Client: What surface does this minibinder cover on its target, a gene transfer agent (GTA) like protein from Methylobacteriaceae?

Target: MRTDTSRTAHYAEFAGRRRKFELRLGEIGELERRCGAGIGAIMLRLANHTFYGADVRETVRLGLIGGGEDLAGAEALMRYTVDGFPLSTHLQLAADILSAAVAGVEPEGNGETEGRSDAPATSPSGTAPGA

Starting binder: SRRRQVRRLRRQVRRYKRRARRLSGRMSSTARRLVRSALRIAERLLRRIDEADDDDSDEILDLIDRIRFALSIIARILRSAS

A model of the two together, with the target as the first chain:
Amino acid sequence: MRTDTSRTAHYAEFAGRRRKFELRLGEIGELERRCGAGIGAIMLRLANHTFYGADVRETVRLGLIGGGEDLAGAEALMRYTVDGFPLSTHLQLAADILSAAVAGVEPEGNGETEGRSDAPATSPSGTAPGA
Amino acid sequence: SRRRQVRRLRRQVRRYKRRARRLSGRMSSTARRLVRSALRIAERLLRRIDEADDDDSDEILDLIDRIRFALSIIARILRSAS
């Protein structure tokens, strides 16, 4: 049995399945080439709603490739799940993939509670502040 | 209500600013710059809400959604640093 120790992988439901997304150095290089900007600038374009279509599409596509999907499979998934839909549908997924690549993911099994861990901001709900 | 939502977002921005200062030493310089810049985006959008006409409901709701999205990016980076 193999334990996934990747600190830059993001897992999410996509196209009917839970899938692995990961941007390693090769995928980051290709992403930056295709988007014409560094990965940090791409993330800020998402946050500022000044993103290009490629910022979302290529992040998801290259994330799938780095997560193990082959080139033809990743392209087919883009055609059926992304290209026919508003890019805003996939903004959070793209941001999560980029965040994992830049800042890493939480260590598994740490046991610590942050106290003010909030849910993602898709609605105005929150956890009461902890002491 | 919309005013209650905006007040909640202001509190979250202030809370994330304080948390980012506290976690600064546990973040790379790239992560710190991203959090700082995303916080500035959220603060600018809050000012745009203050300046918007009250009857421009579509603009205000869009600004609220964009602030929430910026905060989600900040939250994920800070969680990774915790």
């Amino acid at each position: 049995m193999r334990t996934d120790t990747s600190r830059t992988a993001h897992y999410a439901e996509f196209a009917g399945r839970r899938r692995k997304f990961e941007l390693r150095l090769g995928e980051i290089g290709e992403l930056e080439r295709r988007c014409g900007a560094g990965i940090g600038a791409i993330m800020l374009r998402l946050a500022n709603h000044t993103f290009y279509g490629a910022d979302v599409r290529e992040t998801v596509r290259l994330g799938l490739i780095g997560g193990g999907e082959d080139l033809a499979g990743a392209e087919a998934l883009m055609r059926y799940t992304v290209d026919g839909f508003p890019l805003s549908t996939h903004l959070q997924l793209a941001a999560d993939i980029l965040s994992a690549a830049v800042a890493g993911v939480e260590p598994e099994g740490n046991g610590e509670t942050e106290g003010r861990s909030d849910a993602p901001a898709t609605s105005p709900s929150g956890t009461a502040p902890g002491a | 209500s919309r005013r209650r939502q905006v007040r909640r977002l202001r509190r979250q921005v202030r809370r994330y600013k304080r948390r980012a200062r506290r976690l600064s030493g546990r973040m790379s310089s790239t992560a710190r710059r991203l959090v700082r810049s995303a916080l500035r985006i959220a603060e600018r959008l809050l000012r745009r809400i203050d300046e918007a006409d009250d009857d421009d409901s579509d603009e205000i709701l869009d600004l609220i959604d964009r602030i929430r999205f910026a905060l989600s990016i900040i939250a994920r980076i800070l969680r990774s640093a915790s």

Consultant: It covers a largely nonpolar, helical patch formed by target residues 40–49 and roughly 91–106, with polar side chains such as Asn48, Gln92 and Asp96 mixed in. The binder meets it with its second and third helices. All structures and binding effects here are computed, and none is measured.

Client: The first trial changes the binder's Arg15→Gln. What happens?

Consultant: The calculation is indifferent, so the starting design remains the current lead. The pose shifts, but neither side chain keeps a steady hold on the target from this spot in the first helix.

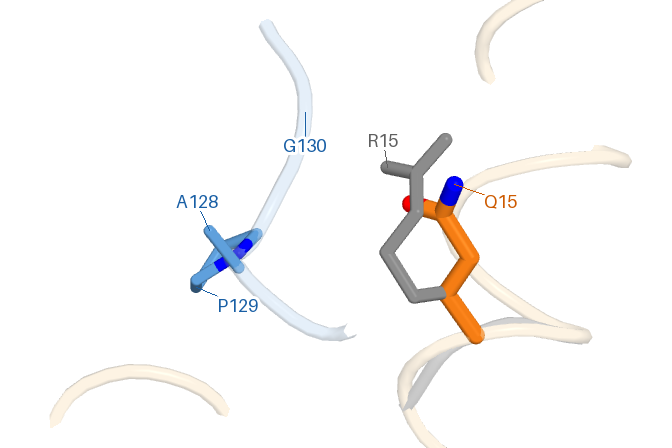
Arg15→Gln with target Ala128, Pro129 and Gly130, showing the old side chain in gray, the new in orange and target residues in blue. Each close-up shows one of several predicted models, with close polar atoms joined by dashes; the text counts only contacts that most of the models share.

Client: What about Phe69→Tyr, in the third helix?

Consultant: It is strongly disfavored, and no reliable pose emerges. Phe69 nestles against the target's Leu46, Ala47, His49, Leu91, Gln92 and Ala95. Tyrosine adds a hydroxyl that needs both room and a hydrogen-bond partner, and this mostly nonpolar pocket may offer neither.

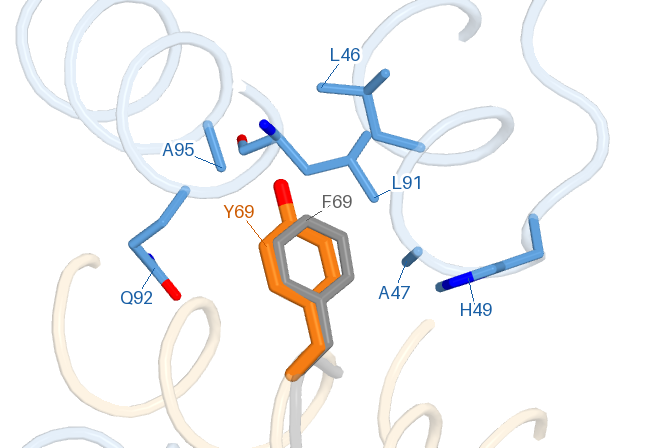
Phe69→Tyr laid onto the earlier pose, with target Leu46, Ala47, His49, Leu91, Gln92 and Ala95.

Client: And Arg76→Glu?

Consultant: The calculation strongly disfavors it and cannot place the binder with confidence. Arg76 lies against the target's Ser99 and forms a salt bridge with Asp96. Reversing the charge would put acid beside acid, a plausible source of repulsion.

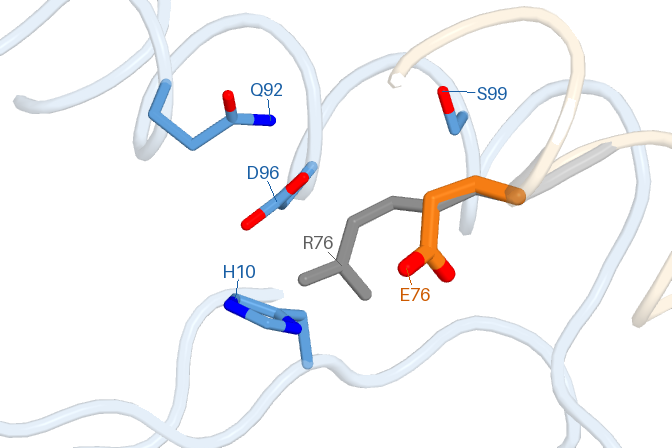
Arg76→Glu laid onto the earlier pose, with target His10, Gln92, Asp96 and Ser99.

Client: How does Ser37→Ala fare in the second helix?

Consultant: It comes out about level and is not kept. Although the pose moves, alanine rests on the target's Leu44 as serine does, which suggests that the hydroxyl adds little.

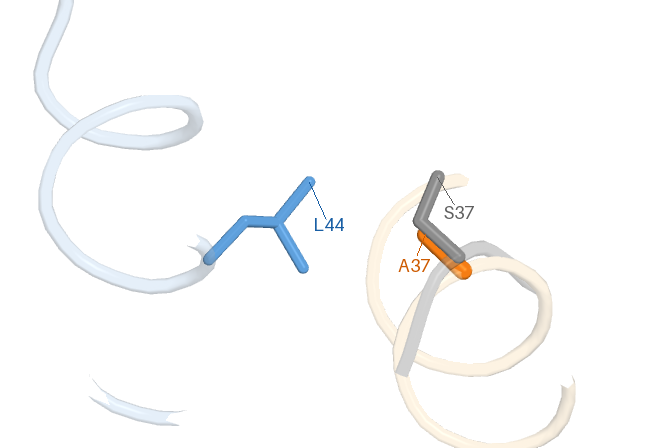
Ser37→Ala beside target Leu44.

Client: What does Arg68→Gln do?

Consultant: Predicted binding is essentially unchanged, with some movement of the pose. Position 68 is in the third helix, but neither residue makes a lasting target contact there.

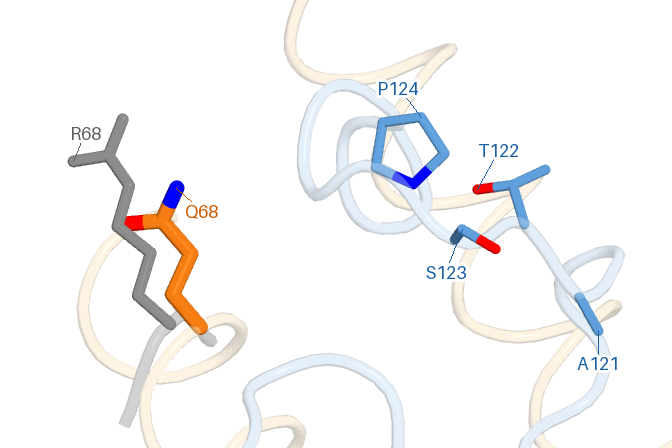
Arg68→Gln with target Ala121, Thr122, Ser123 and Pro124.

Client: What comes of Leu45→Trp?

Consultant: This change is favored by the calculation and gives the new current lead. Leu45, in the second helix, has no stable contact with the target. In the adjusted pose, tryptophan lies against the target's Asn48. Its broad ring probably covers surface that leucine cannot reach.

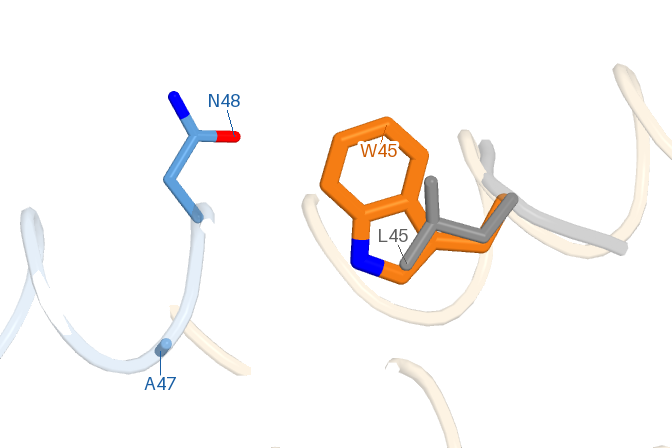
Leu45→Trp with target Ala47 and Asn48.

Client: With Trp45 in place, what about Arg15→Tyr?

Consultant: It makes no appreciable difference, and Arg15 stays. Where arginine has no steady partner, tyrosine meets the target's Pro120, as does the binder's Tyr16 in the shifted pose. Aromatic rings often pack well on proline, but this one is in a tail that looks flexible and may be a poor anchor.

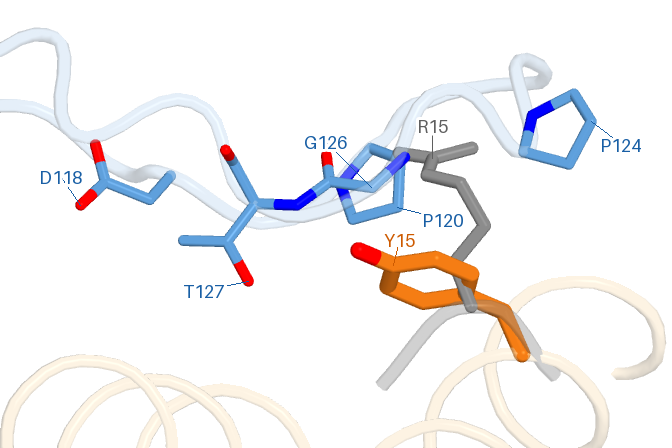
Arg15→Tyr with target Asp118, Pro120, Pro124, Gly126 and Thr127.

Client: How does Phe69→Leu turn out?

Consultant: The calculation favors it, so Leu69 joins Trp45 in the current lead. Leucine keeps the contacts phenylalanine has by this stage, with the target's Leu46, Ala47, Leu91, Gln92 and Ala95, while the binder settles differently. Trp45 gains a hydrogen bond to the backbone of target Ala47, and the binder's Ile73 moves from Ala47 to Met43. Arg76 reaches target Ala100 and leaves Asp96, giving up the salt bridge.

A smaller, still nonpolar side chain may let the helices seat better, which would also fit the result for the bulkier tyrosine. The salt bridge appears dispensable in this pose, even though reversing the charge is costly in the starting design.

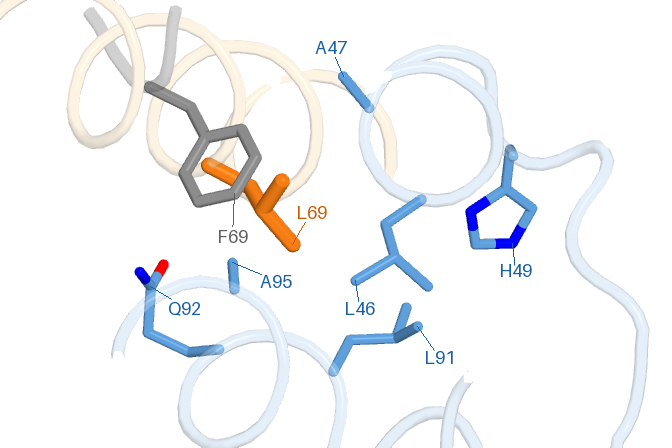
Phe69→Leu with target Leu46, Ala47, His49, Leu91, Gln92 and Ala95.

Client: What about Ser80→Ala, near the end of the third helix?

Consultant: The result is roughly a tie, so serine stays. In the current lead it touches the target's Ala103 and hydrogen-bonds to that residue's backbone. Alanine keeps only the packing as the pose shifts. Such a bond may be worth little if water can replace it.

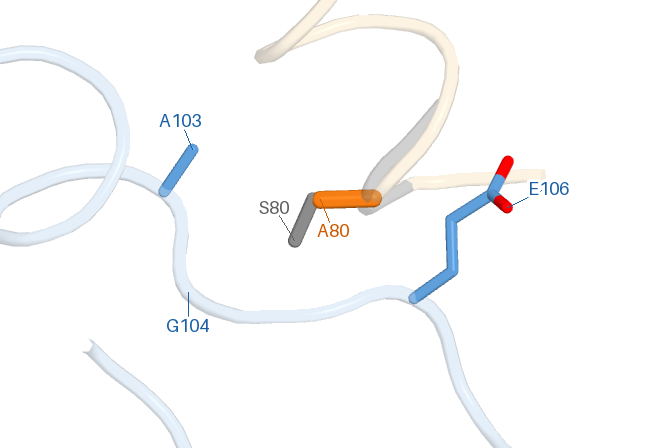
Ser80→Ala with target Ala103, Gly104 and Glu106, the old binder laid onto the new pose.

Client: And Ile73→Met?

Consultant: It is neither favored nor disfavored, and is not carried forward. Isoleucine touches the target's Met43, and methionine adds Leu46 and Ala95. The pose shifts, and the binder's Arg76 gains a hydrogen bond to target His10. The contacts do not explain why this brings no gain.

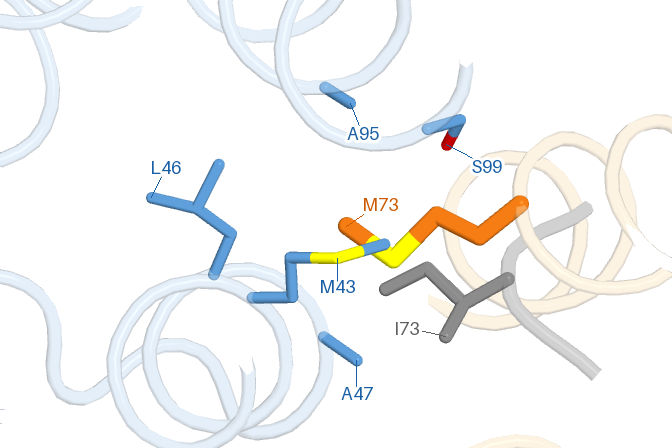
Ile73→Met with target Met43, Leu46, Ala47, Ala95 and Ser99.

Client: What is the effect of Ser28→Met?

Consultant: The calculation treats it as neutral. This position is in a binder loop, and despite a shift in pose, neither serine nor the longer methionine engages the target consistently.

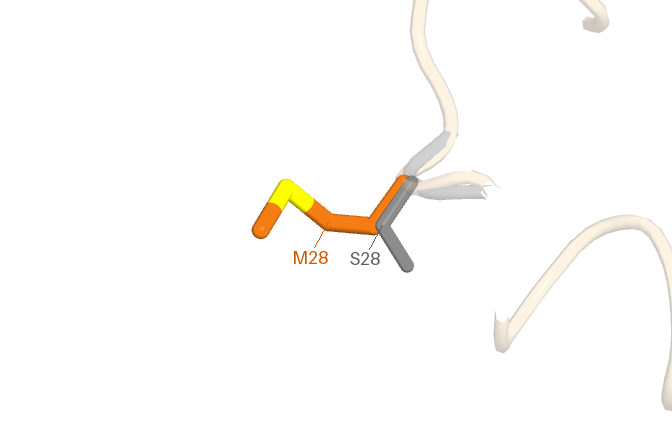
Ser28→Met, with no target residue near enough to draw.

Client: And Ser28→Val?

Consultant: Again the prediction hardly moves, and Ser28 remains. The pose shifts, but branched valine finds no steady partner either. Nonpolar character seems to earn nothing with no target surface to cover.

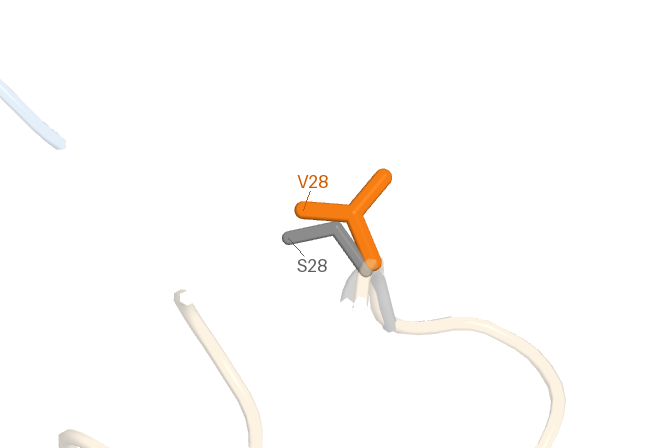
Ser28→Val, with no target residue within drawing range.

Client: What happens with Ala70→Leu?

Consultant: It is heavily disfavored by the calculation, leaving no trustworthy pose. Ala70, in the third helix, only grazes the target's Ala47. That light touch need not mean spare room, and leucine probably crowds the place where the helices meet.

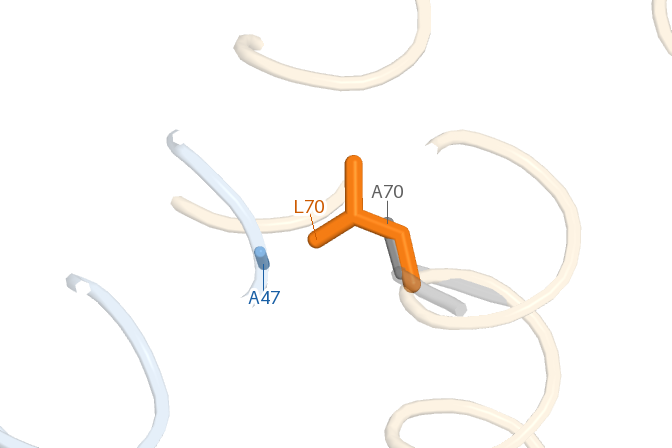
Ala70→Leu laid onto the earlier pose, beside target Ala47.

Client: How about Ile41→Phe, in the second helix?

Consultant: The calculation disfavors it by a wide margin. Isoleucine sits against the target's Ala47 and Asn48, while phenylalanine retains only Asn48. As the pose shifts, the binder's Leu34 loses target Gly40, Ser37 loses Leu44, and Arg44 loses its hydrogen bond to Asn48. The binder's Ile73 picks up Leu46 and Ala47, evidently too little to compensate. The ring seems to pry the second helix away.

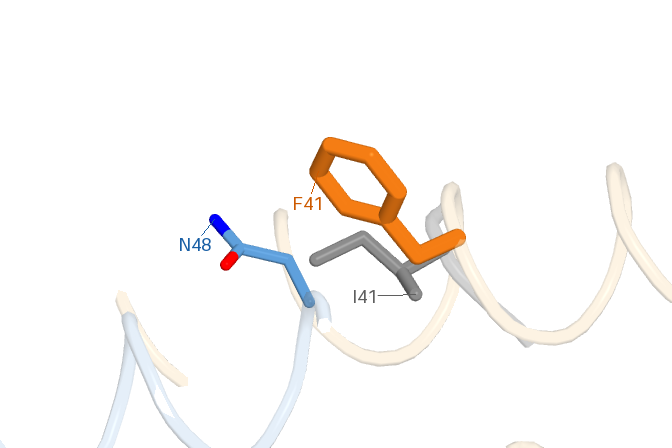
Ile41→Phe beside target Asn48, the old binder laid onto the new pose.

Client: What does Arg44→Asn do?

Consultant: It ranks about even with the current lead, which keeps arginine. The binder's Arg44 hydrogen-bonds to target Asn48, whereas the shorter asparagine has no steady contact in the shifted pose. Losing that bond alone is therefore unlikely to explain the Ile41→Phe result.

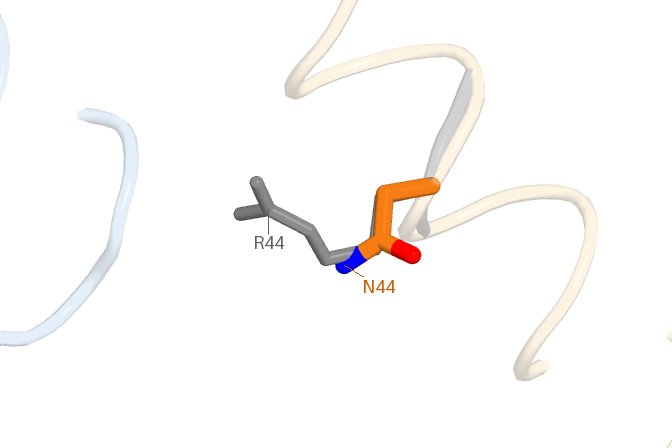
Arg44→Asn, with no target residue close enough to show.

Client: And Ile41→Tyr?

Consultant: This is sharply disfavored. Like phenylalanine, tyrosine keeps target Asn48 but loses Ala47. The binder's Leu34, Ser37 and Arg44 give up the same contacts, and Ile73 makes the same gains. Since both rings behave alike, bulk and shape are likelier causes than the hydroxyl.

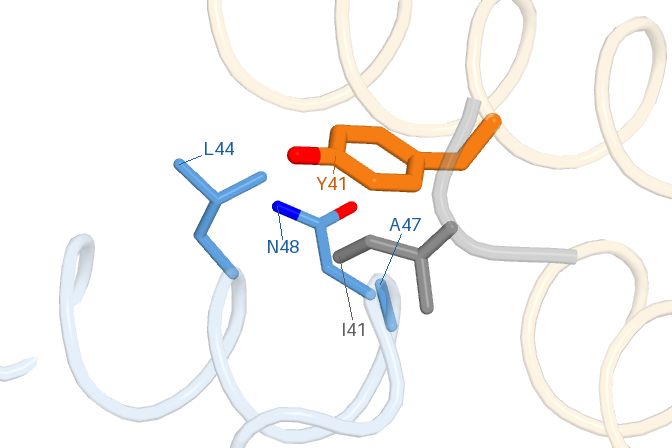
Ile41→Tyr with target Leu44, Ala47 and Asn48.

Client: Which design comes out best overall?

Consultant: The one carrying Leu45→Trp and Phe69→Leu. The calculation favors it strongly over the start, and its interface is predicted with confidence.

Final binder: SRRRQVRRLRRQVRRYKRRARRLSGRMSSTARRLVRSALRIAERWLRRIDEADDDDSDEILDLIDRIRLALSIIARILRSAS

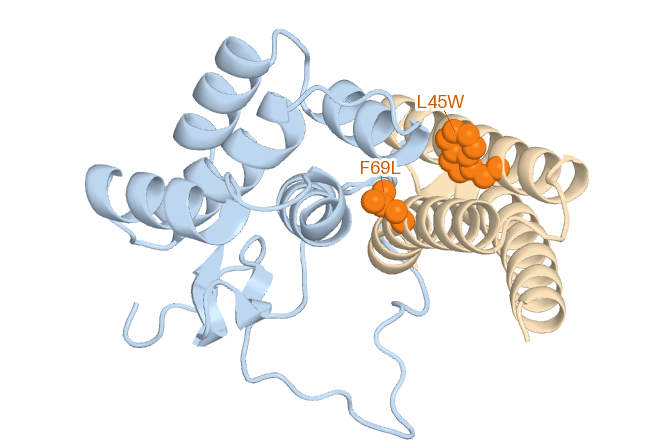
The final complex, with the target pale blue, the binder pale orange and the changed side chains, Trp45 and Leu69, as orange spheres.

Client: So what does this target want from a binder?

Consultant: The predictions favor closely fitted nonpolar side chains around the target's Ala47. At binder position 69, leucine suits the pocket lined by Leu46, Leu91 and Ala95 better than phenylalanine. Position 41 prefers isoleucine to an aromatic ring, and position 70 prefers alanine to leucine. Bulk pays at position 45, where tryptophan covers target Asn48 and hydrogen-bonds to the Ala47 backbone.

Around these, binder positions 37 and 80 accept serine or alanine, and 73 accepts isoleucine or methionine. Arg76 lies along the target's Ser99, Ala100 and Ala103. The binder's Leu34, Arg66 and Ser72 also make contacts, though no trial tests them.

The predictions argue against aromatic rings at 41, tyrosine at 69, added bulk at 70 and a negative charge at 76. They show little return from the changes tried at 15, 28 and 68, and little reliance on the hydrogen bonds from the binder's Arg44 and Ser80.